Shaping a Nanobody to a Putative Bacterial N-acetyltransferase

A surface that mixes aromatic and aliphatic side chains with polar amides and exposed backbone poses a double problem: a binder must cover the greasy groups without stranding the polar ones. The site considered here, formed by strands and a loop of a putative bacterial N-acetyltransferase, is such a surface. All structures and binding outcomes below were predicted by computer rather than measured.

Target sequence: MRIIHTDGKDKRFENLCCELDKYLNNIIGEEKQQDQYNRYNTLEDIHDVILITDKSDVLACGGFKRYDEFTAEVKRVYVKENARRHGLGKTVMDEIEKVALKKGYKNLILETGRALKGAQKMYRKLGFEVINNFGQYIGNDESICMKKII

Starting nanobody: QVKLEESGGGSVQTGGSLRLTCAASGRTSSLYVMGWFRQAPGKEREFVSGIEWRNGGAGYADSVKGRFTISRDNAKNTVDLQMNSLKPEDTAIYYCAASRRPYGSTREEDWDYWGQGTQVTVSS

Predicted starting complex, target first:
Amino acid sequence: MRIIHTDGKDKRFENLCCELDKYLNNIIGEEKQQDQYNRYNTLEDIHDVILITDKSDVLACGGFKRYDEFTAEVKRVYVKENARRHGLGKTVMDEIEKVALKKGYKNLILETGRALKGAQKMYRKLGFEVINNFGQYIGNDESICMKKII
Amino acid sequence: QVKLEESGGGSVQTGGSLRLTCAASGRTSSLYVMGWFRQAPGKEREFVSGIEWRNGGAGYADSVKGRFTISRDNAKNTVDLQMNSLKPEDTAIYYCAASRRPYGSTREEDWDYWGQGTQVTVSS
């Protein structure tokens, strides 16, 4: 397996984000389509993207963007269904943390769906704690926001 | 320590617009988030909108999304709420609020400072 550091214009990342949206639509439902449409419009803002590959297969992704001077927002973390239970979510997050630290960030923040219990559990194991909602998620009861001091 | 004063309330017809302004004074450098709550007769105070002071990140309650816009002016220490396409259900006392803690909240106990409120009345 290889770990690749790329950006939001990488087609492999765009393809995995499409898979993520299909997965989320099955869990969250159609009422969220307008909010999720904006995810594709923001991929170019994600300048730091991690991919995990095995030969020609892209198994997992995640990225981050600047939230403020000391805080990066983690975005678009996804592990393909057939590649799960191999710790790839942790591997992506560990690499994001390494890159964010090198860039001078002190904190990681993220949003996940209230319905996404597996993701919430993974982030708690990685040292994230629940915080009040930030940014566009302020006032959204379907969002759970979390933070890790790094 | 921080004083919040609302202005811009009044009466309009359904479909009308109003702009509320909240002016903050005192130790405003300690503020992270400002926002608006409202209280209709016989109901509990509810979150309307919040904005992060430094980076301008803004969120809205579902009931106002797409109709209301929150903005801030750090030089004037003001936060505005532009309310468009008003409905009778928007009739309430609107309160400005501010917090010394990062990140917004829909719970009123998480906000440190409050204005006295301004009445907004939307008639049929």
């Amino acid at each position: 397996m290889r770990i690749i550091h790329t950006d939001g214009k990488d087609k492999r990342f765009e393809n995995l984000c499409c898979e993520l949206d299909k997965y989320l639509n099955n869990i969250i439902g159609e009422e969220k389509q307008q909010d999720q449409y904006n995810r594709y419009n923001t991929l170019e803002d994600i300048h730091d993207v991690i991919l995990i590959t095995d030969k020609s297969d892209v198994l997992a992704c995640g990225g981050f963007k600047r939230y403020d001077e000391f805080t990066a927002e983690v975005k678009r973390v996804y592990v393909k269904e057939n590649a799960r239970r191999h710790g790839l979510g942790k591997t992506v997050m560990d690499e994001i943390e390494k890159v964010a630290l090198k860039k001078g960030y002190k904190n990681l923040i993220l949003e996940t769906g209230r319905a996404l219990k597996g993701a919430q559990k993974m982030y708690r194991k990685l040292g994230f704690e629940v915080i009040n909602n930030f940014g566009q998620y302020i006032g959204n009861d379907e969002s759970i926001c979390m933070k890790k001091i790094i | 320590q921080v004083k919040l004063e609302e202005s811009g309330g009044g009466s309009v017809q359904t479909g009308g617009s109003l702009r509320l302004t909240c002016a903050a004074s005192g130790r405003t450098s300690s503020l992270y988030v400002m926002g608006w709550f409202r209280q209709a007769p016989g109901k509990e105070r509810e979150f309307v909108s919040g904005i992060e002071w430094r980076n301008g990140g803004a969120g809205y309650a579902d009931s106002v999304k797409g109709r209301f816009t929150i903005s801030r002016d750090n030089a004037k220490n003001t936060v505005d709420l532009q309310m468009n396409s008003l409905k009778p259900e928007d009739t309430a006392i609107y309160y400005c609020a501010a917090s010394r803690r990062p990140y917004g909240s829909t719970r009123e106990e998480d906000w440190d400072y409050w204005g006295q409120g301004t009445q907004v009345t939307v008639s049929s």

Residues are numbered sequentially along each chain, not by an antibody convention. In the starting model, the nanobody's framework residue F47 rested on target I138 and G139, and its Y60 formed a backbone hydrogen bond with target I138. In CDR2, E52 and N55 hydrogen-bonded to target Y67, while CDR3 lay along target residues 131 to 134. Each step mutated the nanobody and was compared with the parent sequence, meaning the best design up to that point.

Step 1. The mutation Y103->F removed the hydroxyl from a CDR3 tyrosine that lay against target Y67, I131, N132 and F134. In this variant, predicted recognition of the target was far poorer than in the parent sequence, and the change was dropped. No reliable bound arrangement emerged. The tyrosine's contacts did not explain the loss, since they included no hydrogen bond from the hydroxyl.

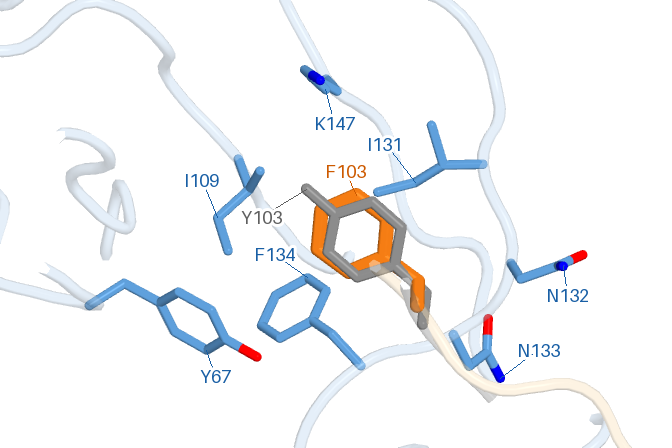
Y103->F is shown with the old side chain in gray, the new one in orange and target residues, including Y67, I131, N132 and F134, in blue. Only one of the repeated predictions is pictured each time, with dashes for its possible hydrogen bonds; the text counts only contacts that most of the models share.

Step 2. G104->F placed a large ring on a CDR3 glycine whose backbone hydrogen-bonded to that of target N133. With this mutation, predicted binding came out far weaker than for the parent sequence, which was retained. The model could not place the variant with confidence. Where two backbones approach so closely, there was probably too little room for a phenyl ring.

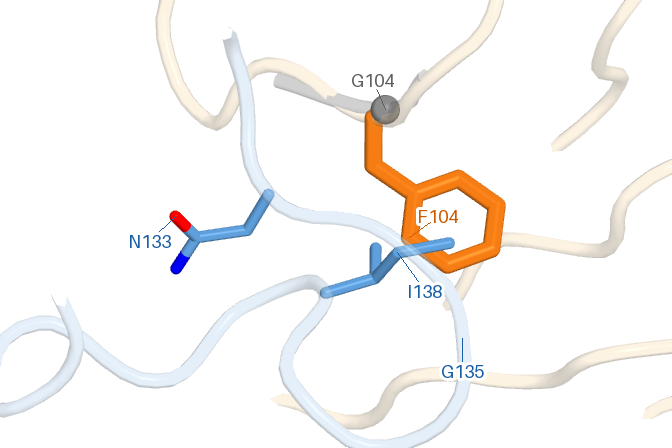
G104->F is laid onto the parent's pose beside target N133, G135 and I138.

Step 3. S105->A took the hydroxyl from a CDR3 serine that only grazed target N132. The computed effect was to reduce binding relative to the parent sequence, so the serine stayed. The variant's position on the target was uncertain. A polar side chain may suit the neighboring amide, although so marginal a contact was thin evidence.

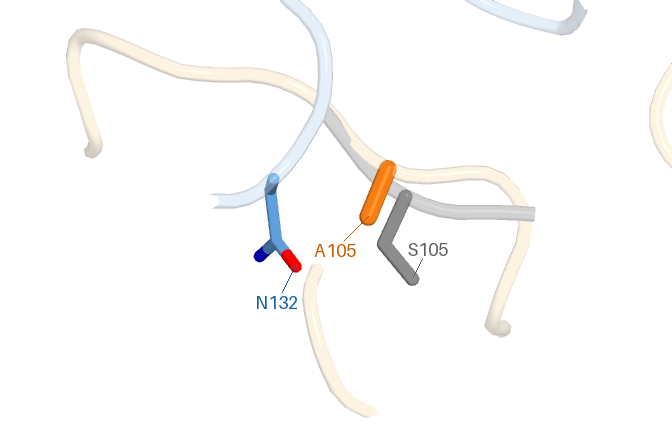
S105->A is shown next to target N132.

Step 4. G104->T put a small, branched, polar side chain on the glycine that paired with the backbone of target N133. Predicted recognition improved, and this variant became the parent sequence. T104 kept the backbone hydrogen bond and added packing against target I138. Elsewhere in the nanobody, Y103 reached target K147, while T106 lost contact with target G139. Threonine seemed large enough to touch the isoleucine yet small enough to leave the backbones together.

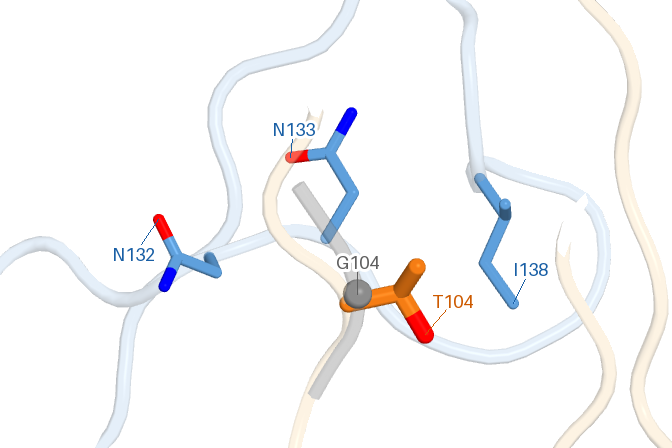
G104->T is shown with target N132, N133 and I138.

Step 5. G59->I added a branched hydrocarbon to a CDR2 glycine at the fringe of target G135 and I138. Modelled binding came out far weaker than for the parent sequence, and the mutation was discarded. No dependable complex was obtained. A glycine may make little contact simply because it has no side chain, and here the target loop probably left little space for one.

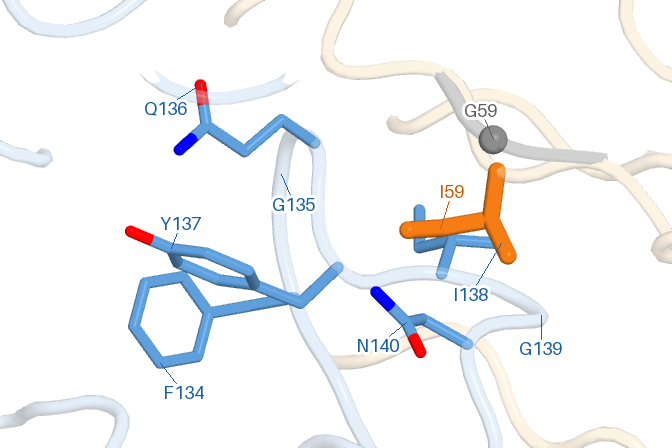
G59->I is superimposed on the parent's pose near the target loop from F134 to N140.

Step 6. S105->D introduced a carboxylate at the serine that brushed target N132. The mutation did essentially nothing to predicted binding, and the parent sequence stood. D105 packed against target N132 and N133 and hydrogen-bonded to the backbone of target G139. Nanobody E52 gained packing with target G135 but lost it with I138, and Y103 gained a backbone hydrogen bond to target N132 but left F134. T104 lost its bond to target N133. The gains and losses apparently cancelled.

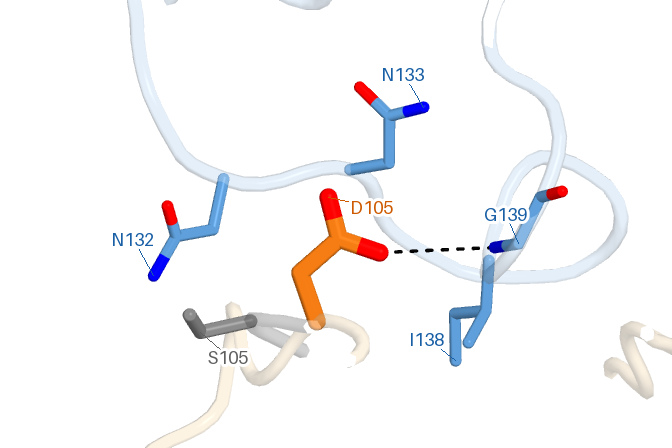
S105->D is shown among target N132, N133, I138 and G139.

Step 7. Y103->H substituted a smaller, more polar ring for the tyrosine, which in this parent touched target Y67, I109, I131, N132, F134 and K147. Predicted recognition was far poorer than in the parent sequence, so histidine was not adopted. H103 made a backbone hydrogen bond to target N132 and kept most of the packing, but no longer reached I109 or K147. Nanobody E52 and T104 both lost their packing on target I138, and T104 also lost its bond to N133. Imidazole was probably a poor match for this largely hydrophobic patch.

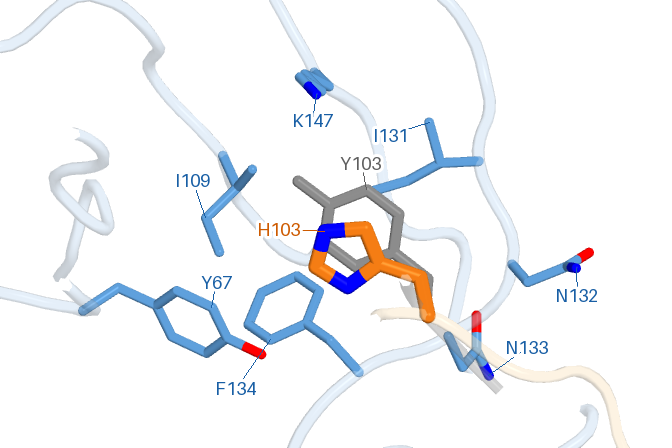
Y103->H is shown against target Y67, I109, I131, F134 and K147.

Step 8. N55->R + G57->N + G59->R enlarged three CDR2 residues. N55 had rested on target Y67, and both glycines had skirted target G135 and I138. Computed binding came out far weaker than for the parent sequence, and all three were set aside. The variant had no well-defined pose. Crowding at position 59 would agree with step 5, but the individual effects could not be separated.

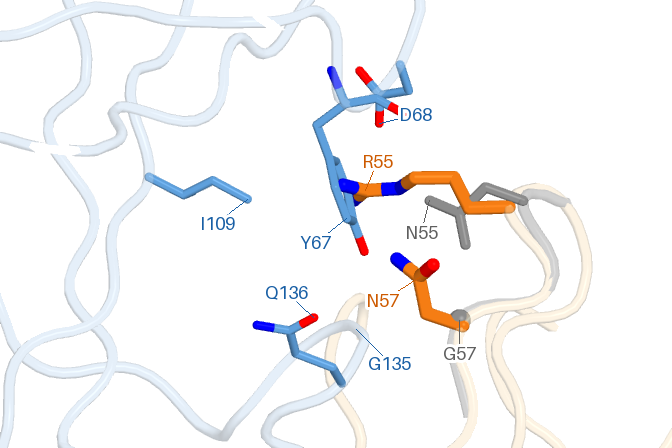
N55->R and G57->N are laid onto the parent's pose near target Y67, D68, G135 and Q136.

Step 9. D110->Y exchanged a CDR3 aspartate, in only glancing contact with target N132, for an aromatic residue. The predicted effect was to reduce binding sharply, leaving the parent sequence in place. No trustworthy placement was found. The slight target contact did not account for this, though the aspartate may have helped to hold CDR3 in shape.

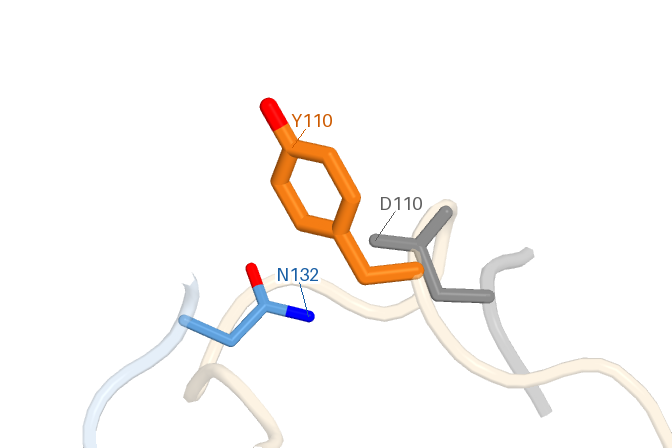
D110->Y is shown near target N132.

Step 10. T104->L replaced the threonine that bonded to the backbone of target N133 and leaned on target I138. In this variant, modelled recognition was far poorer than in the parent sequence, and threonine was kept. The model did not settle on a complex. Leucine might otherwise suit a neighboring isoleucine but, like phenylalanine, it was probably too large here.

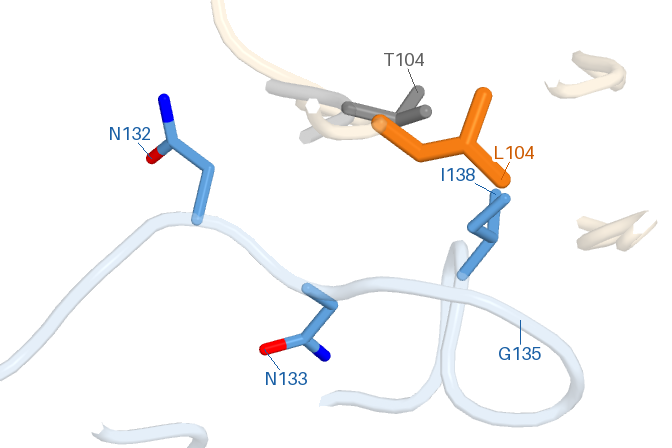
T104->L is superimposed on the parent's pose beside target N132, N133, G135 and I138.

Step 11. T104->I preserved the branching of the same threonine, next to target N133 and I138, while replacing its hydroxyl with an ethyl group. Predicted binding came out far weaker than for the parent sequence, which again stood. The bound arrangement was unresolved. Branching alone was evidently insufficient; since glycine had been tolerated, excess nonpolar bulk seemed a likelier cause than the missing hydroxyl.

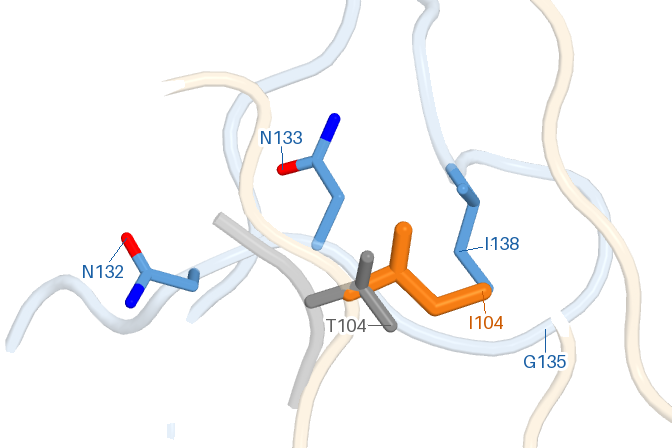
T104->I is laid onto the parent's pose with target N132, N133, G135 and I138.

Step 12. G59->Y + S105->A + D110->G altered three peripheral residues, the first bordering target G135 and I138 and the others bordering target N132. Their joint effect was to reduce computed binding greatly, and none was carried forward. No convincing pose resulted. S105->A had been unfavorable alone, as had other substitutions at 59 and 110, so several causes were plausible.

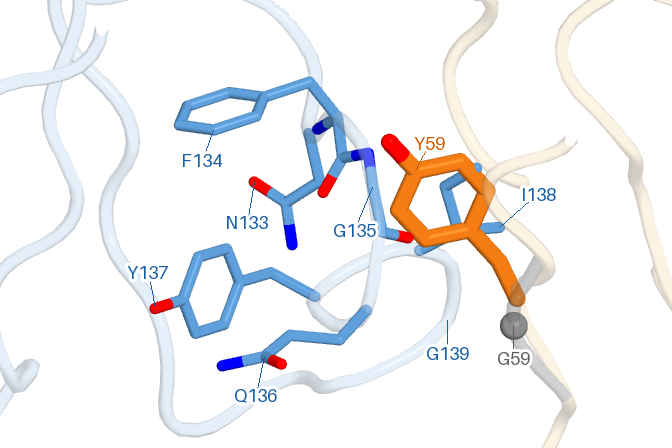
G59->Y is placed on the parent's pose along the target loop from N133 to G139.

Step 13. E52->F + G59->Y + T104->I brought larger hydrophobic groups to both CDR2 and CDR3. E52 had hydrogen-bonded to target Y67 and the G135 backbone while packing on Y67, F134 and I138. G59 had bordered target G135 and I138, and T104 had engaged N133 and I138. Predicted recognition was far poorer than in the parent sequence, and the set was rejected. The variant could not be positioned reliably. Phenylalanine cannot supply the glutamate's side-chain hydrogen bonds, but T104->I alone had already caused a large loss, so the cost of E52->F remained unknown.

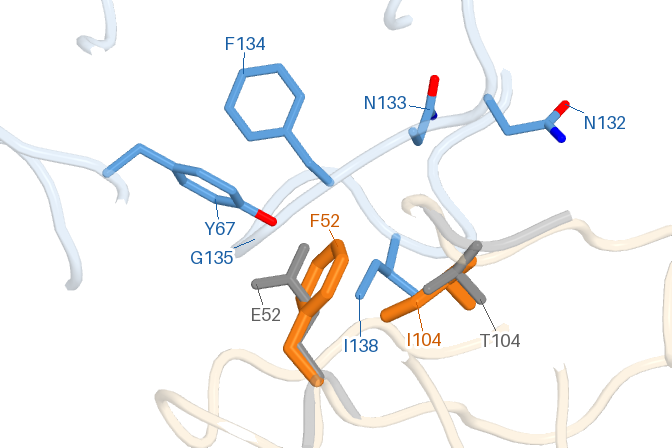
E52->F and T104->I are laid onto the parent's pose near target Y67, N133, F134, G135 and I138.

Step 14. A58->T enlarged a CDR2 alanine that lightly touched target G135, Q136 and I138. Modelled binding came out far weaker than for the parent sequence, so alanine remained. The model offered no secure pose. Even modest extra bulk may have disturbed the fit of this stretch against the target loop.

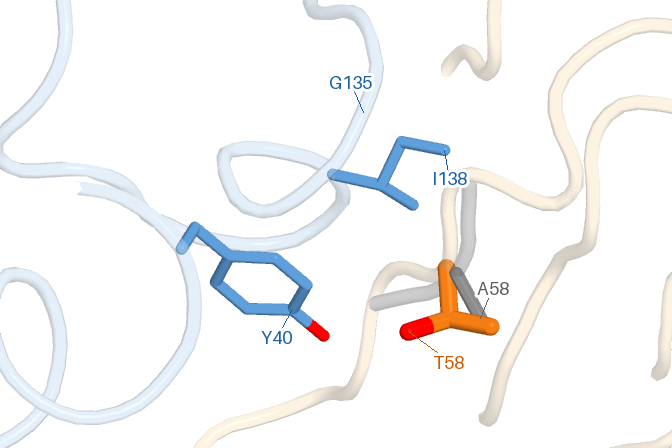
A58->T is superimposed on the parent's pose with target Y40, G135 and I138.

Step 15. V33->I + N55->V + Y103->F changed a residue in each CDR. V33 had made no consistent target contact, N55 had rested on target Y67, and Y103 had spanned target Y67, I109, I131, N132, F134 and K147. The predicted effect was to improve binding, and the variant became the parent sequence. I33 just reached target I138, and V55 packed on target Y67. F103 lay against target Y67, I131 and F134, with a backbone hydrogen bond to N132. Nanobody Y32 gained a hydrogen bond to target Y67, whereas T104 lost its contacts with N133 and I138. More hydrophobic surroundings for target Y67 may have helped, but no single mutation could be credited. Y103->F had been strongly unfavorable in step 1, so its effect apparently depended on the accompanying mutations or on T104.

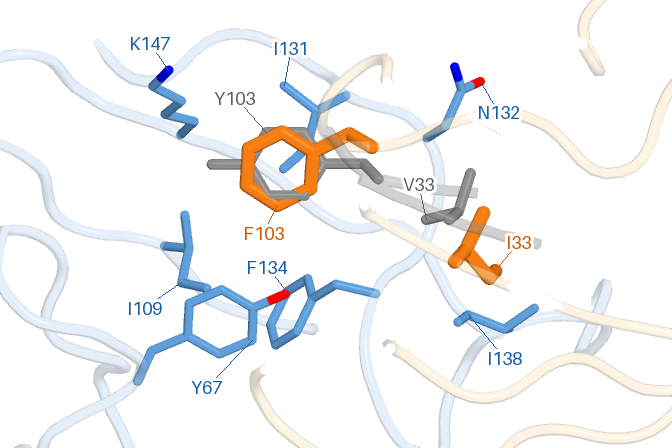
Y103->F and V33->I are shown with target Y67, I131, N132, F134 and I138.

The best design overall carried V33->I + N55->V + Y103->F + G104->T. Its interface was modelled with confidence, and its predicted binding was far better than that of the starting nanobody.

Final nanobody: QVKLEESGGGSVQTGGSLRLTCAASGRTSSLYIMGWFRQAPGKEREFVSGIEWRVGGAGYADSVKGRFTISRDNAKNTVDLQMNSLKPEDTAIYYCAASRRPFTSTREEDWDYWGQGTQVTVSS

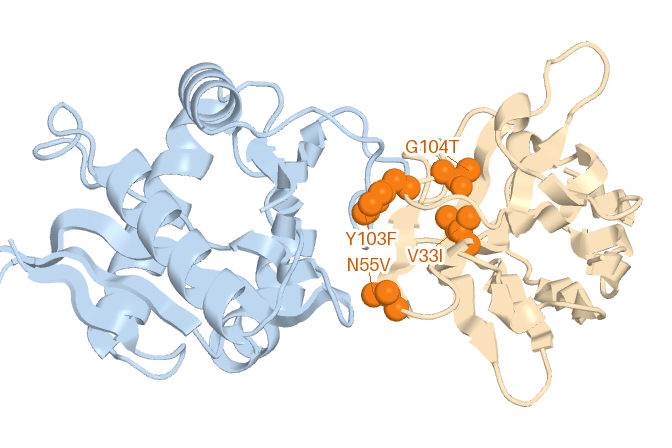
The final complex is shown with the target in pale blue, the nanobody in pale orange and the side chains that differ from the start as orange spheres.

For this target, the predictions favored a six-membered aromatic ring at nanobody position 103, covering target Y67, I131 and F134, with the choice of tyrosine or phenylalanine depending on context. Target Y67 also received hydrogen bonds from nanobody Y32 and E52 and packing from V55. The target loop was held by E52 at the G135 backbone, by F47 on I138 and G139, and by the Y60 backbone at I138, although these nanobody residues were never varied alone. Position 104 favored a small residue, preferably threonine, even though its contacts did not persist in the final model, and position 105 favored a small polar one. The changes to avoid were histidine at 103, large hydrophobic side chains at 104, alanine at 105, added bulk at 58 or 59, and tyrosine in place of D110.